A small helical protein has to hold on to a surface that is greasy in the middle and charged around the edge. That is the problem posed by this site on the transposase-associated domain-containing protein of Heracleum sosnowskyi, a giant hogweed. Everything said here about structure and binding comes from computer-predicted complexes judged at their interface; nothing has been measured.

The target's sequence is: MTSDRSWVGRYRYDESKYLTEEYKNGVDSFLKFAIDRLKDEDEGLIRCPCQKCGNEYYKDPSDVRLNLYLHGIMQWYTRWDLHGEKEPRFETGTSSGNLGYNDDNI

The starting binder, a 73-residue minibinder, is: PPPPPPRAAAREADRAYWLKMSPEQLEHKARILLQAVELDSPEAYEEAVKAMKEGMSQEEVGELIREMKEAQQ

The two are predicted to dock like this:
Amino acid sequence: MTSDRSWVGRYRYDESKYLTEEYKNGVDSFLKFAIDRLKDEDEGLIRCPCQKCGNEYYKDPSDVRLNLYLHGIMQWYTRWDLHGEKEPRFETGTSSGNLGYNDDNI
Amino acid sequence: PPPPPPRAAAREADRAYWLKMSPEQLEHKARILLQAVELDSPEAYEEAVKAMKEGMSQEEVGELIREMKEAQQ
């Protein structure tokens, strides 16, 4: 039971073109996660992960909910790093640039 | 702490995106907006569609519909 964010990649509409209960519950879960991690200096604003905003703009959570309903969440945003999620492993010696050119392969 | 967001610019971008939609797309967005505020009201639906066609921002239409929901409580 480790796929609590599979809703992010799912099609959000049912056959009647309304949002599914799964998607609506997922949005509520995201907002609770982000709100629980707000600091006083953030003044209640969070990045909006909707496909239109792309985590670029800060908005009130009620506006983020509306954007997530109207535009959908970014389908690959399943680890909520920009909303305070911490990596579960802090192993020493690991960095983002381990070989530096591995993807170029030339 | 993160810098204050550019709210005015974000609202203008929403308004411009919103105004490019066809009438059928706006009608669907109005239904989804009513889902967002948990309101099942033909009057609120018609007001949302009207407000969107008049070029109100997404944030402004949402506030209007939330106020209508509270008035019906």

On the target, a helix carrying Leu66, Tyr69, Leu70 and His71 offers most of the hydrophobic and aromatic surface, and Tyr13 and Leu19 extend it from nearby loops. Around it lie charges of both signs: Arg12, Lys17, Lys52 and Lys59 are positive, Asp63 negative. A binder needs nonpolar side chains for the center and well-matched charges for the rim. In the starting design, helix 2 of the binder covers the center with Ile32, Leu33, Gln35 and Ala36. Tyr17 on helix 1 rests on His71, and Gln58, Glu59 and Arg66 on helix 4 face the far side.

Trial 1 makes the replacement Asp14Leu on helix 1. The variant is much less likely to bind, by the model. In the starting design, Asp14 only just reaches the target's Lys52, but its negative charge suits that positive neighbor. Leucine has no charge to offer, which may be part of the reason. The prediction no longer settles on a reliable placement, so the new contacts can't be read. The starting design remains the best so far.

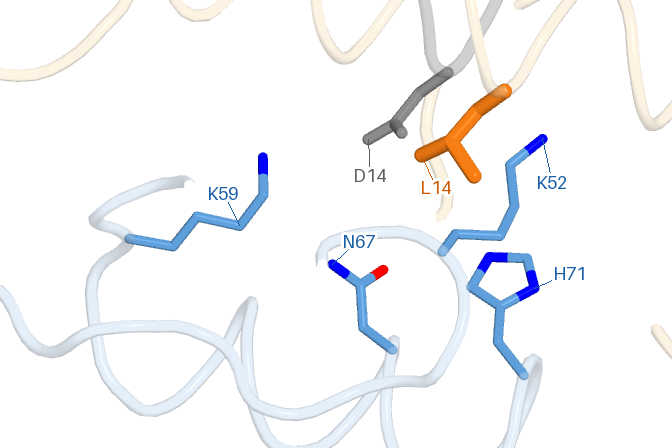
Asp14Leu in close-up, with the old side chain in gray, the new one in orange and the target's Lys52, Lys59, Asn67 and His71 in blue. These views use one predicted model apiece and draw its polar contacts as dashes; some don't hold up in repeat predictions, and the text doesn't count them.

Trial 2 combines Ala13Lys/Gln35Leu/Ala36Asn, and the calculation strongly disfavors the result. Ala13, on helix 1, has no lasting contact to lose. On helix 2, Gln35 lies against the target's Tyr69, and Ala36 sits against Leu66 and Tyr69. Asparagine puts a polar group into that nonpolar spot, a plausible source of trouble, but the three replacements came together and the blame can't be divided. No dependable pose emerges, and the starting design is kept.

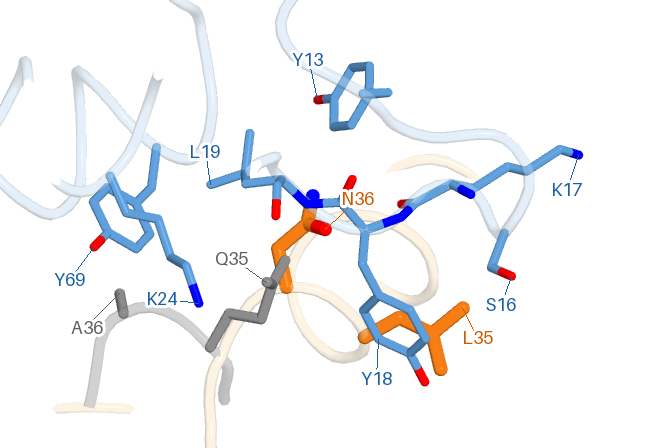
Gln35Leu and Ala36Asn, laid onto the earlier design's pose, near the target's Tyr13, Ser16, Lys17, Tyr18, Leu19, Lys24 and Tyr69.

Trial 3 tests Pro1Ala/Ala10Arg/Arg66His, a poorer predicted binder than the starting design, which stays in place. Pro1 and Ala10 make no steady contact with the target. Arg66, on helix 4, does: its side chain hydrogen bonds to the backbone of the target's Ser62 and rests against that residue. Histidine is shorter and may not reach as well, though the model gives no trustworthy pose to check this, and the other two replacements could also contribute.

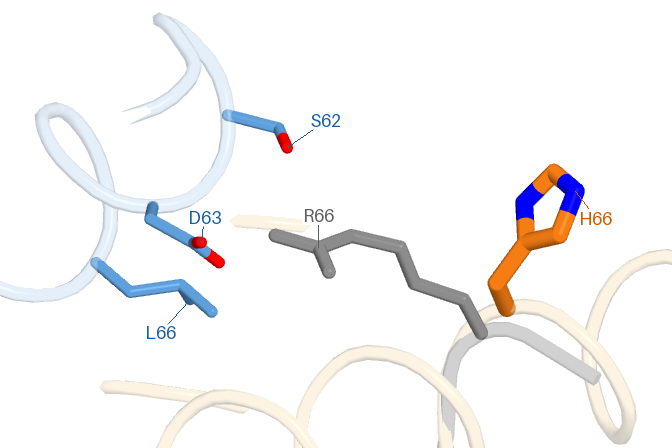
Arg66His on helix 4, with the target's Ser62, Asp63 and Leu66.

Trial 4 is a single replacement, Ala13Ile on helix 1. It is predicted to destabilize the complex, so the starting design carries on. Ala13 has no steady partner on the target, and the contacts therefore don't explain the loss. Isoleucine is much bulkier, and the added size may disturb how helix 1 sits, but the predicted pose is too uncertain to show it.

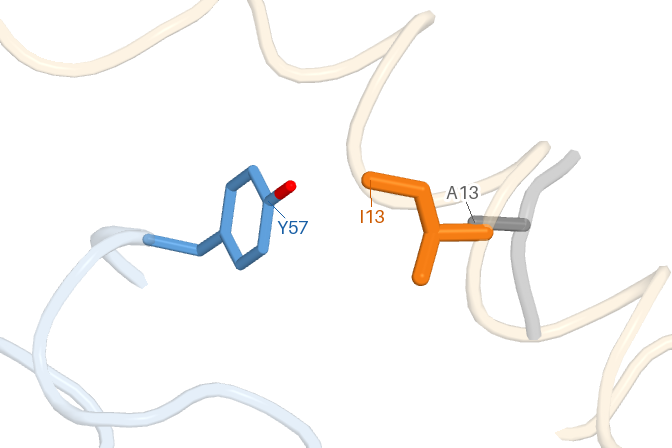
Ala13Ile on helix 1, with the target's Tyr57.

Trial 5 brings together Pro5Arg/Leu33Ala/Gln58Thr. This variant is a better predicted binder and becomes the best design so far. Arg5, in the leading loop, makes slight contact with the target's Tyr57, where proline made none. At position 33 on helix 2, leucine's packing on Leu66 shrinks to alanine's light touch on Leu66 and Leu70. On helix 4, Gln58 had packed on Leu66 and Leu70 and hydrogen bonded to Asn67 and His71; Thr58 keeps only the packing on Leu66. Meanwhile the binder's Tyr17 gains a hydrogen bond to His71. On balance contacts are lost rather than won, so they don't account for the gain, and this trial can't say which replacement earns it.

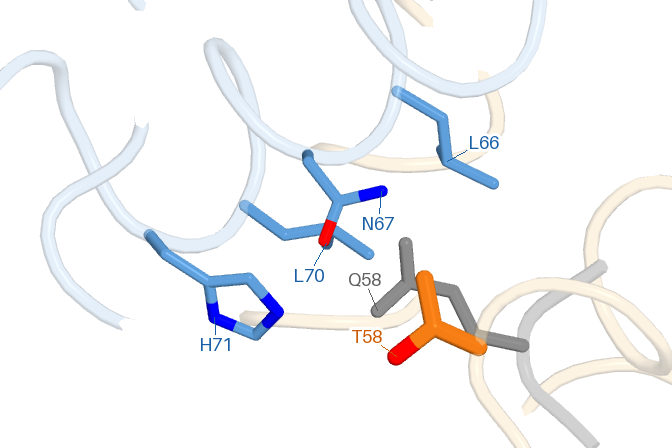
Gln58Thr on helix 4, with the target's Leu66, Asn67, Leu70 and His71.

Trial 6 replaces one charged residue on helix 4, Glu59Leu. The variant is less likely to bind, by the model, and is not carried forward. In the best design so far, Glu59 forms a salt bridge with the target's Lys59 and also lies against Asp63, whose like charge is less welcome. Leu59 escapes that repulsion but gives up the salt bridge, keeping only a faint contact with Asp63. The lost charge pairing probably costs more than the relief is worth.

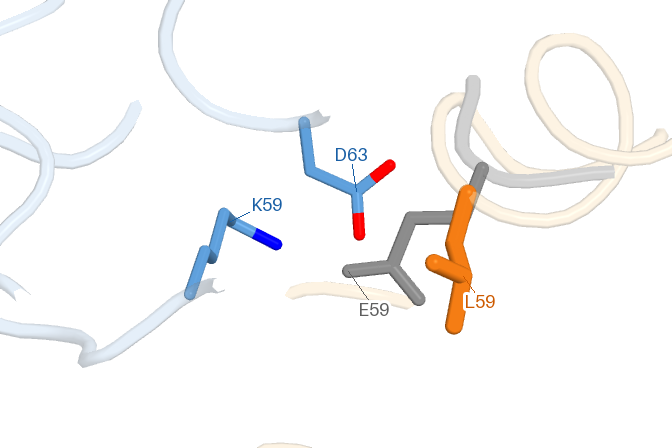
Glu59Leu on helix 4, with the target's Lys59 and Asp63.

Trial 7 joins Pro3Phe/Pro6Thr/Ile32Ser, and the calculation disfavors it against the best design so far, which is retained. The two loop positions change little: residue 3 grazes the target's Tyr58 before and after, and residue 6 touches nothing steadily. Ile32, on helix 2, is different. It packs on Tyr13, Leu19, Tyr69 and Leu70, whereas Ser32 keeps only Leu70 and adds a hydrogen bond to Tyr13. A small polar side chain likely fills this greasy pocket poorly, although the three replacements weren't tested apart.

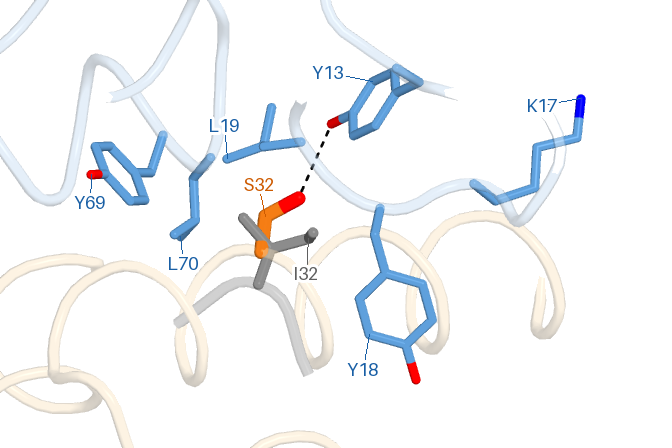
Ile32Ser on helix 2, with the target's Tyr13, Lys17, Tyr18, Leu19, Tyr69 and Leu70.

Trial 8 makes the replacement Thr58Gln, restoring the starting residue while Arg5 and Ala33 stay. It is a poorer predicted binder, and Thr58 is kept. Gln58 hydrogen bonds to the target's His71 but loses threonine's packing on Leu66, and the binder's Trp18 lets go of Leu70. The smaller side chain may simply fit better here. Because only this position changes, the trial shows that threonine is favored over glutamine in this setting, and so that it probably helped in trial 5.

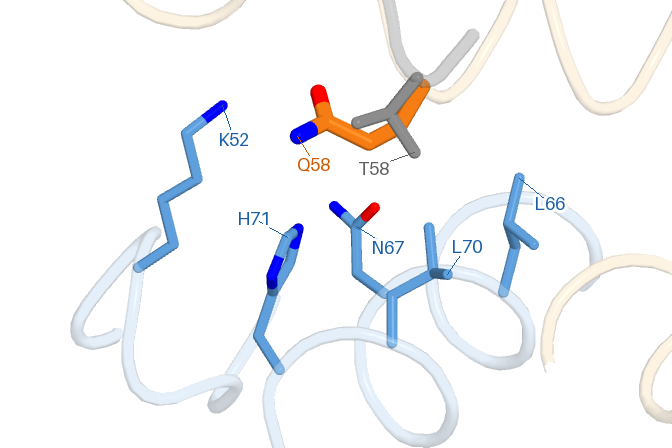
Thr58Gln on helix 4, with the target's Lys52, Leu66, Asn67, Leu70 and His71.

Trial 9 replaces an aromatic residue on helix 1, Tyr17Leu. It is predicted to stabilize the complex and becomes the best design so far. Tyr17 had packed on the target's Lys52 and His71 and hydrogen bonded to His71; Leu17 barely meets either. The direct exchange looks like a loss, but the neighbors rearrange: Trp18 moves its packing from Leu70 to His71, Thr58 hydrogen bonds to His71, and Glu59 packs on Lys59. Perhaps the smaller leucine leaves room for these contacts.

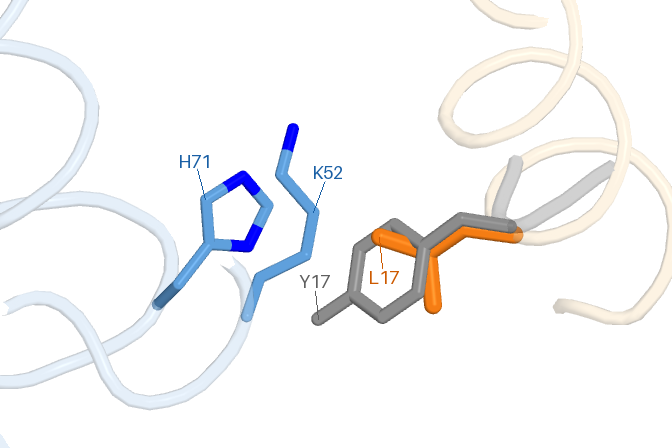
Tyr17Leu on helix 1, with the target's Lys52 and His71.

Trial 10 tests Pro1Ala/Arg5Met/Gln35Leu, and by the model the variant is far less likely to bind. The best design so far is unchanged. Pro1 only brushes the target's Glu41. Arg5 hydrogen bonds to Tyr57 and packs on it, and methionine cannot make that hydrogen bond through its side chain. Gln35 packs on Tyr69 from helix 2. Either of the last two changes might matter, but the prediction yields no reliable pose and the trial doesn't separate them.

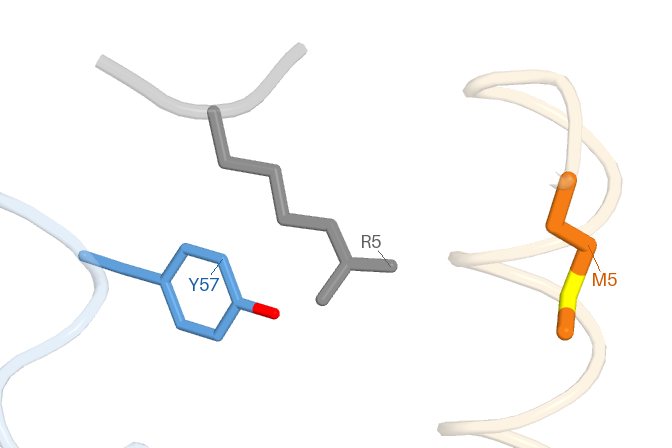
Arg5Met in the leading loop, laid onto the earlier design's pose, with the target's Tyr57.

Trial 11 reverses a charge on helix 4 with Glu59Lys, and the calculation disfavors it. Glu59 stays. It has a salt bridge with the target's Lys59, a hydrogen bond to Asn67, and packing on Lys59 and Asp63. Lys59 on the binder pairs with Asp63 instead, but the other contacts vanish, as do Pro2's packing on Tyr58 and Trp18's on His71. One new salt bridge apparently doesn't make up for the set that is lost.

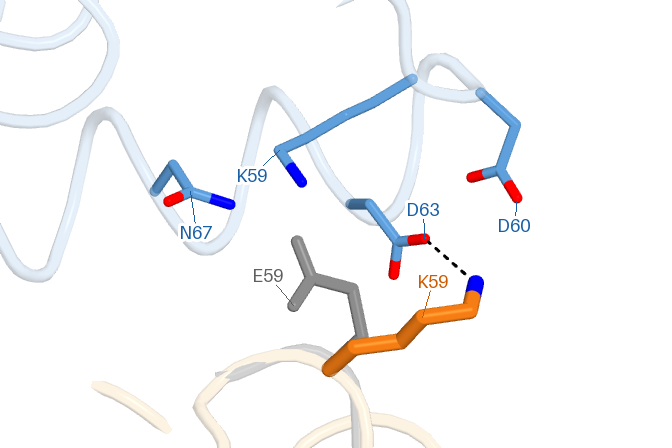
Glu59Lys on helix 4, with the target's Lys59, Asp60, Asp63 and Asn67.

Trial 12 is Ala33Pro, in the middle of helix 2. The complex is predicted to be strongly destabilized, and the best design so far stands. Ala33 packs on the target's Leu70. Proline is nonpolar too, but it is a well-known helix breaker, and a distorted helix 2 would likely disturb many contacts at once. In keeping with that, the model finds no pose it can trust.

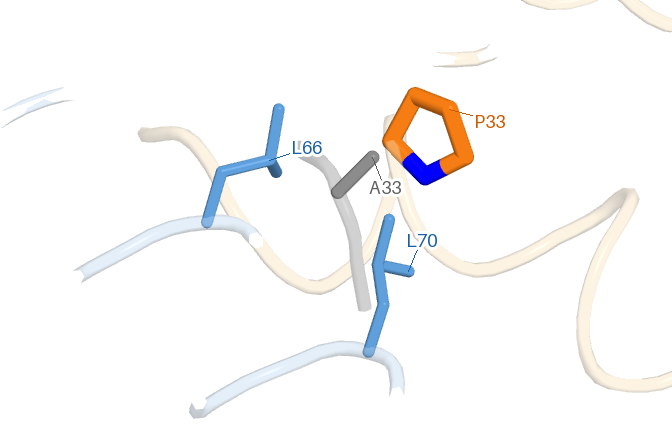
Ala33Pro on helix 2, laid onto the earlier design's pose, with the target's Leu66 and Leu70.

Trial 13 enlarges a small side chain on helix 2, Ala36Val. It gives a poorer predicted binder, and Ala36 is retained. Val36 keeps the packing on the target's Leu66 and Tyr69 and even adds Arg65. Elsewhere, though, Thr58 loses its hydrogen bond to His71, and Glu59 loses its packing on Lys59 and its hydrogen bond to Asn67. The extra bulk may push helix 4 slightly out of place.

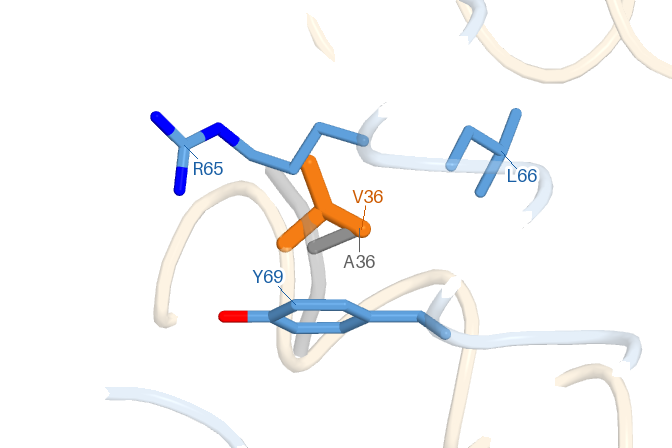
Ala36Val on helix 2, with the target's Arg65, Leu66 and Tyr69.

Trial 14 combines Pro3Leu/Leu17Val/Ala33Phe and is less likely to bind, by the model, so the best design so far continues. Several contacts grow: Leu3 grazes the target's Tyr58, Val17 packs on Lys52, and Phe33 packs on both Leu66 and Leu70. In exchange, Ala36 loses Leu66 and Arg66 loses a salt bridge with Asp63. A large phenylalanine may crowd its surroundings, but with three replacements made together that remains a guess.

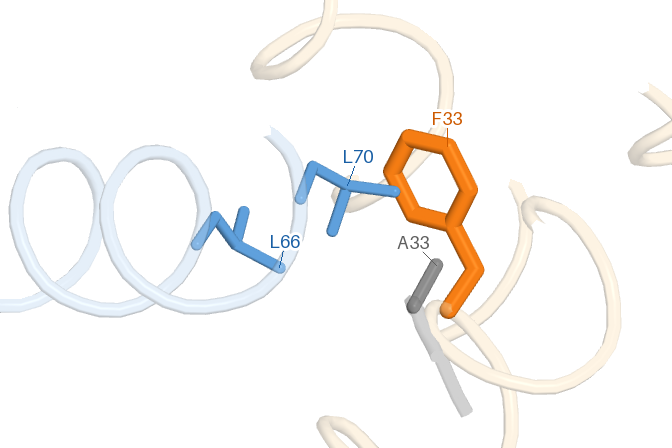
Ala33Phe on helix 2, with the target's Leu66 and Leu70.

Trial 15 puts together Arg5His/Asp14Asn/Leu17Ile, which the calculation strongly disfavors. None of the three is adopted. Arg5 packs on and hydrogen bonds to the target's Tyr57, Asp14 now forms a salt bridge with Lys52, and Leu17 lightly touches Lys52 and His71. Asparagine is close to aspartate in size but uncharged, so the salt bridge must go, a likely part of the cost. With no dependable pose, the shares of the three can't be told apart.

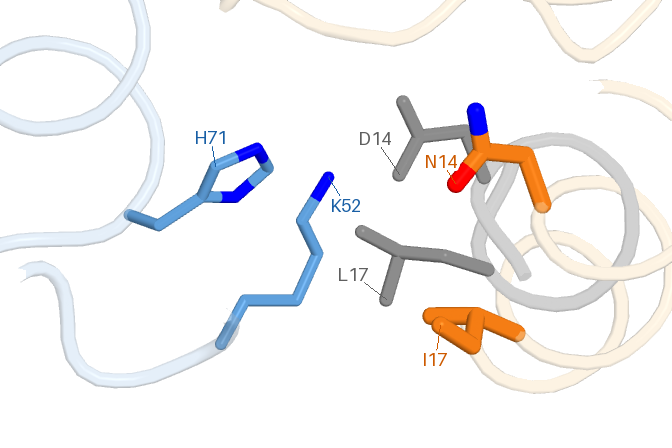
Asp14Asn and Leu17Ile on helix 1, laid onto the earlier design's pose, with the target's Lys52 and His71.

Trial 16 makes the replacement Pro3Asn in the leading loop. It is a better predicted binder and becomes the best design so far. Pro3 has no steady contact, and Asn3 only grazes the target's Tyr58. The clearer change is next door, where Pro2 now packs on Leu45. Asparagine may let the loop settle more closely than proline does, but such small contacts explain the gain only in part.

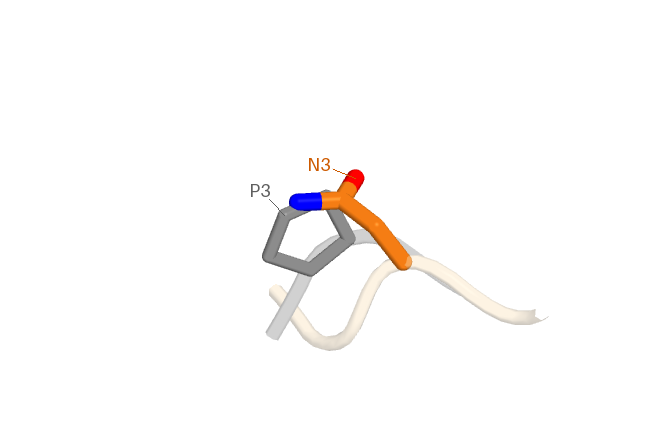
Pro3Asn in the leading loop, where no target residue is close enough to be drawn.

The best design overall is the one from trial 16, which carries Pro3Asn, Pro5Arg, Tyr17Leu, Leu33Ala and Gln58Thr. It is a far better predicted binder than the starting design, and its modelled interface is confident.

The final binder's sequence is: PPNPRPRAAAREADRALWLKMSPEQLEHKARIALQAVELDSPEAYEEAVKAMKEGMSTEEVGELIREMKEAQQ

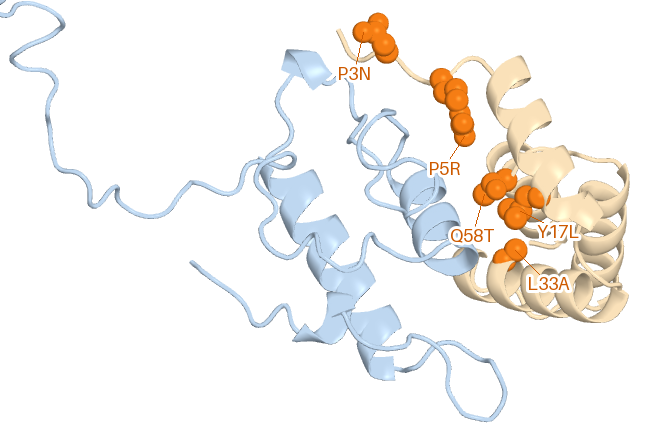
The whole final complex, with the target in pale blue, the binder in pale orange and the side chains that differ from the start as orange spheres.

What this target wants, as far as the predictions go, is a snug nonpolar center held by matched charges at the rim. Helix 2 carries the center. Position 32 favors a branched nonpolar side chain such as isoleucine, set among Tyr13, Leu19, Tyr69 and Leu70, though serine was tested only alongside other changes. Position 36 favors alanine, since valine alone does worse. Position 33 accepts alanine; proline there is strongly disfavored, and phenylalanine fails in company. Gln35 is best left alone, as both combinations with leucine there do far worse.

At the rim, Asp14 answers the target's Lys52, and losing its charge goes with large predicted losses, once alone and once in a combination. Glu59 answers Lys59, and neither leucine nor lysine replaces it well. Arg66, reaching Ser62 and Asp63, and Arg5, lying on Tyr57, look worth keeping, but they were replaced only in combinations. Threonine is favored over glutamine at 58, and leucine over tyrosine at 17. Asparagine at 3 helps, while Ala13, which touches nothing steadily, still does worse as isoleucine. The predictions favor keeping charges opposite their partners, avoiding extra bulk where helices sit close to the target, and judging a replacement by what its neighbors do as well as by its own contacts.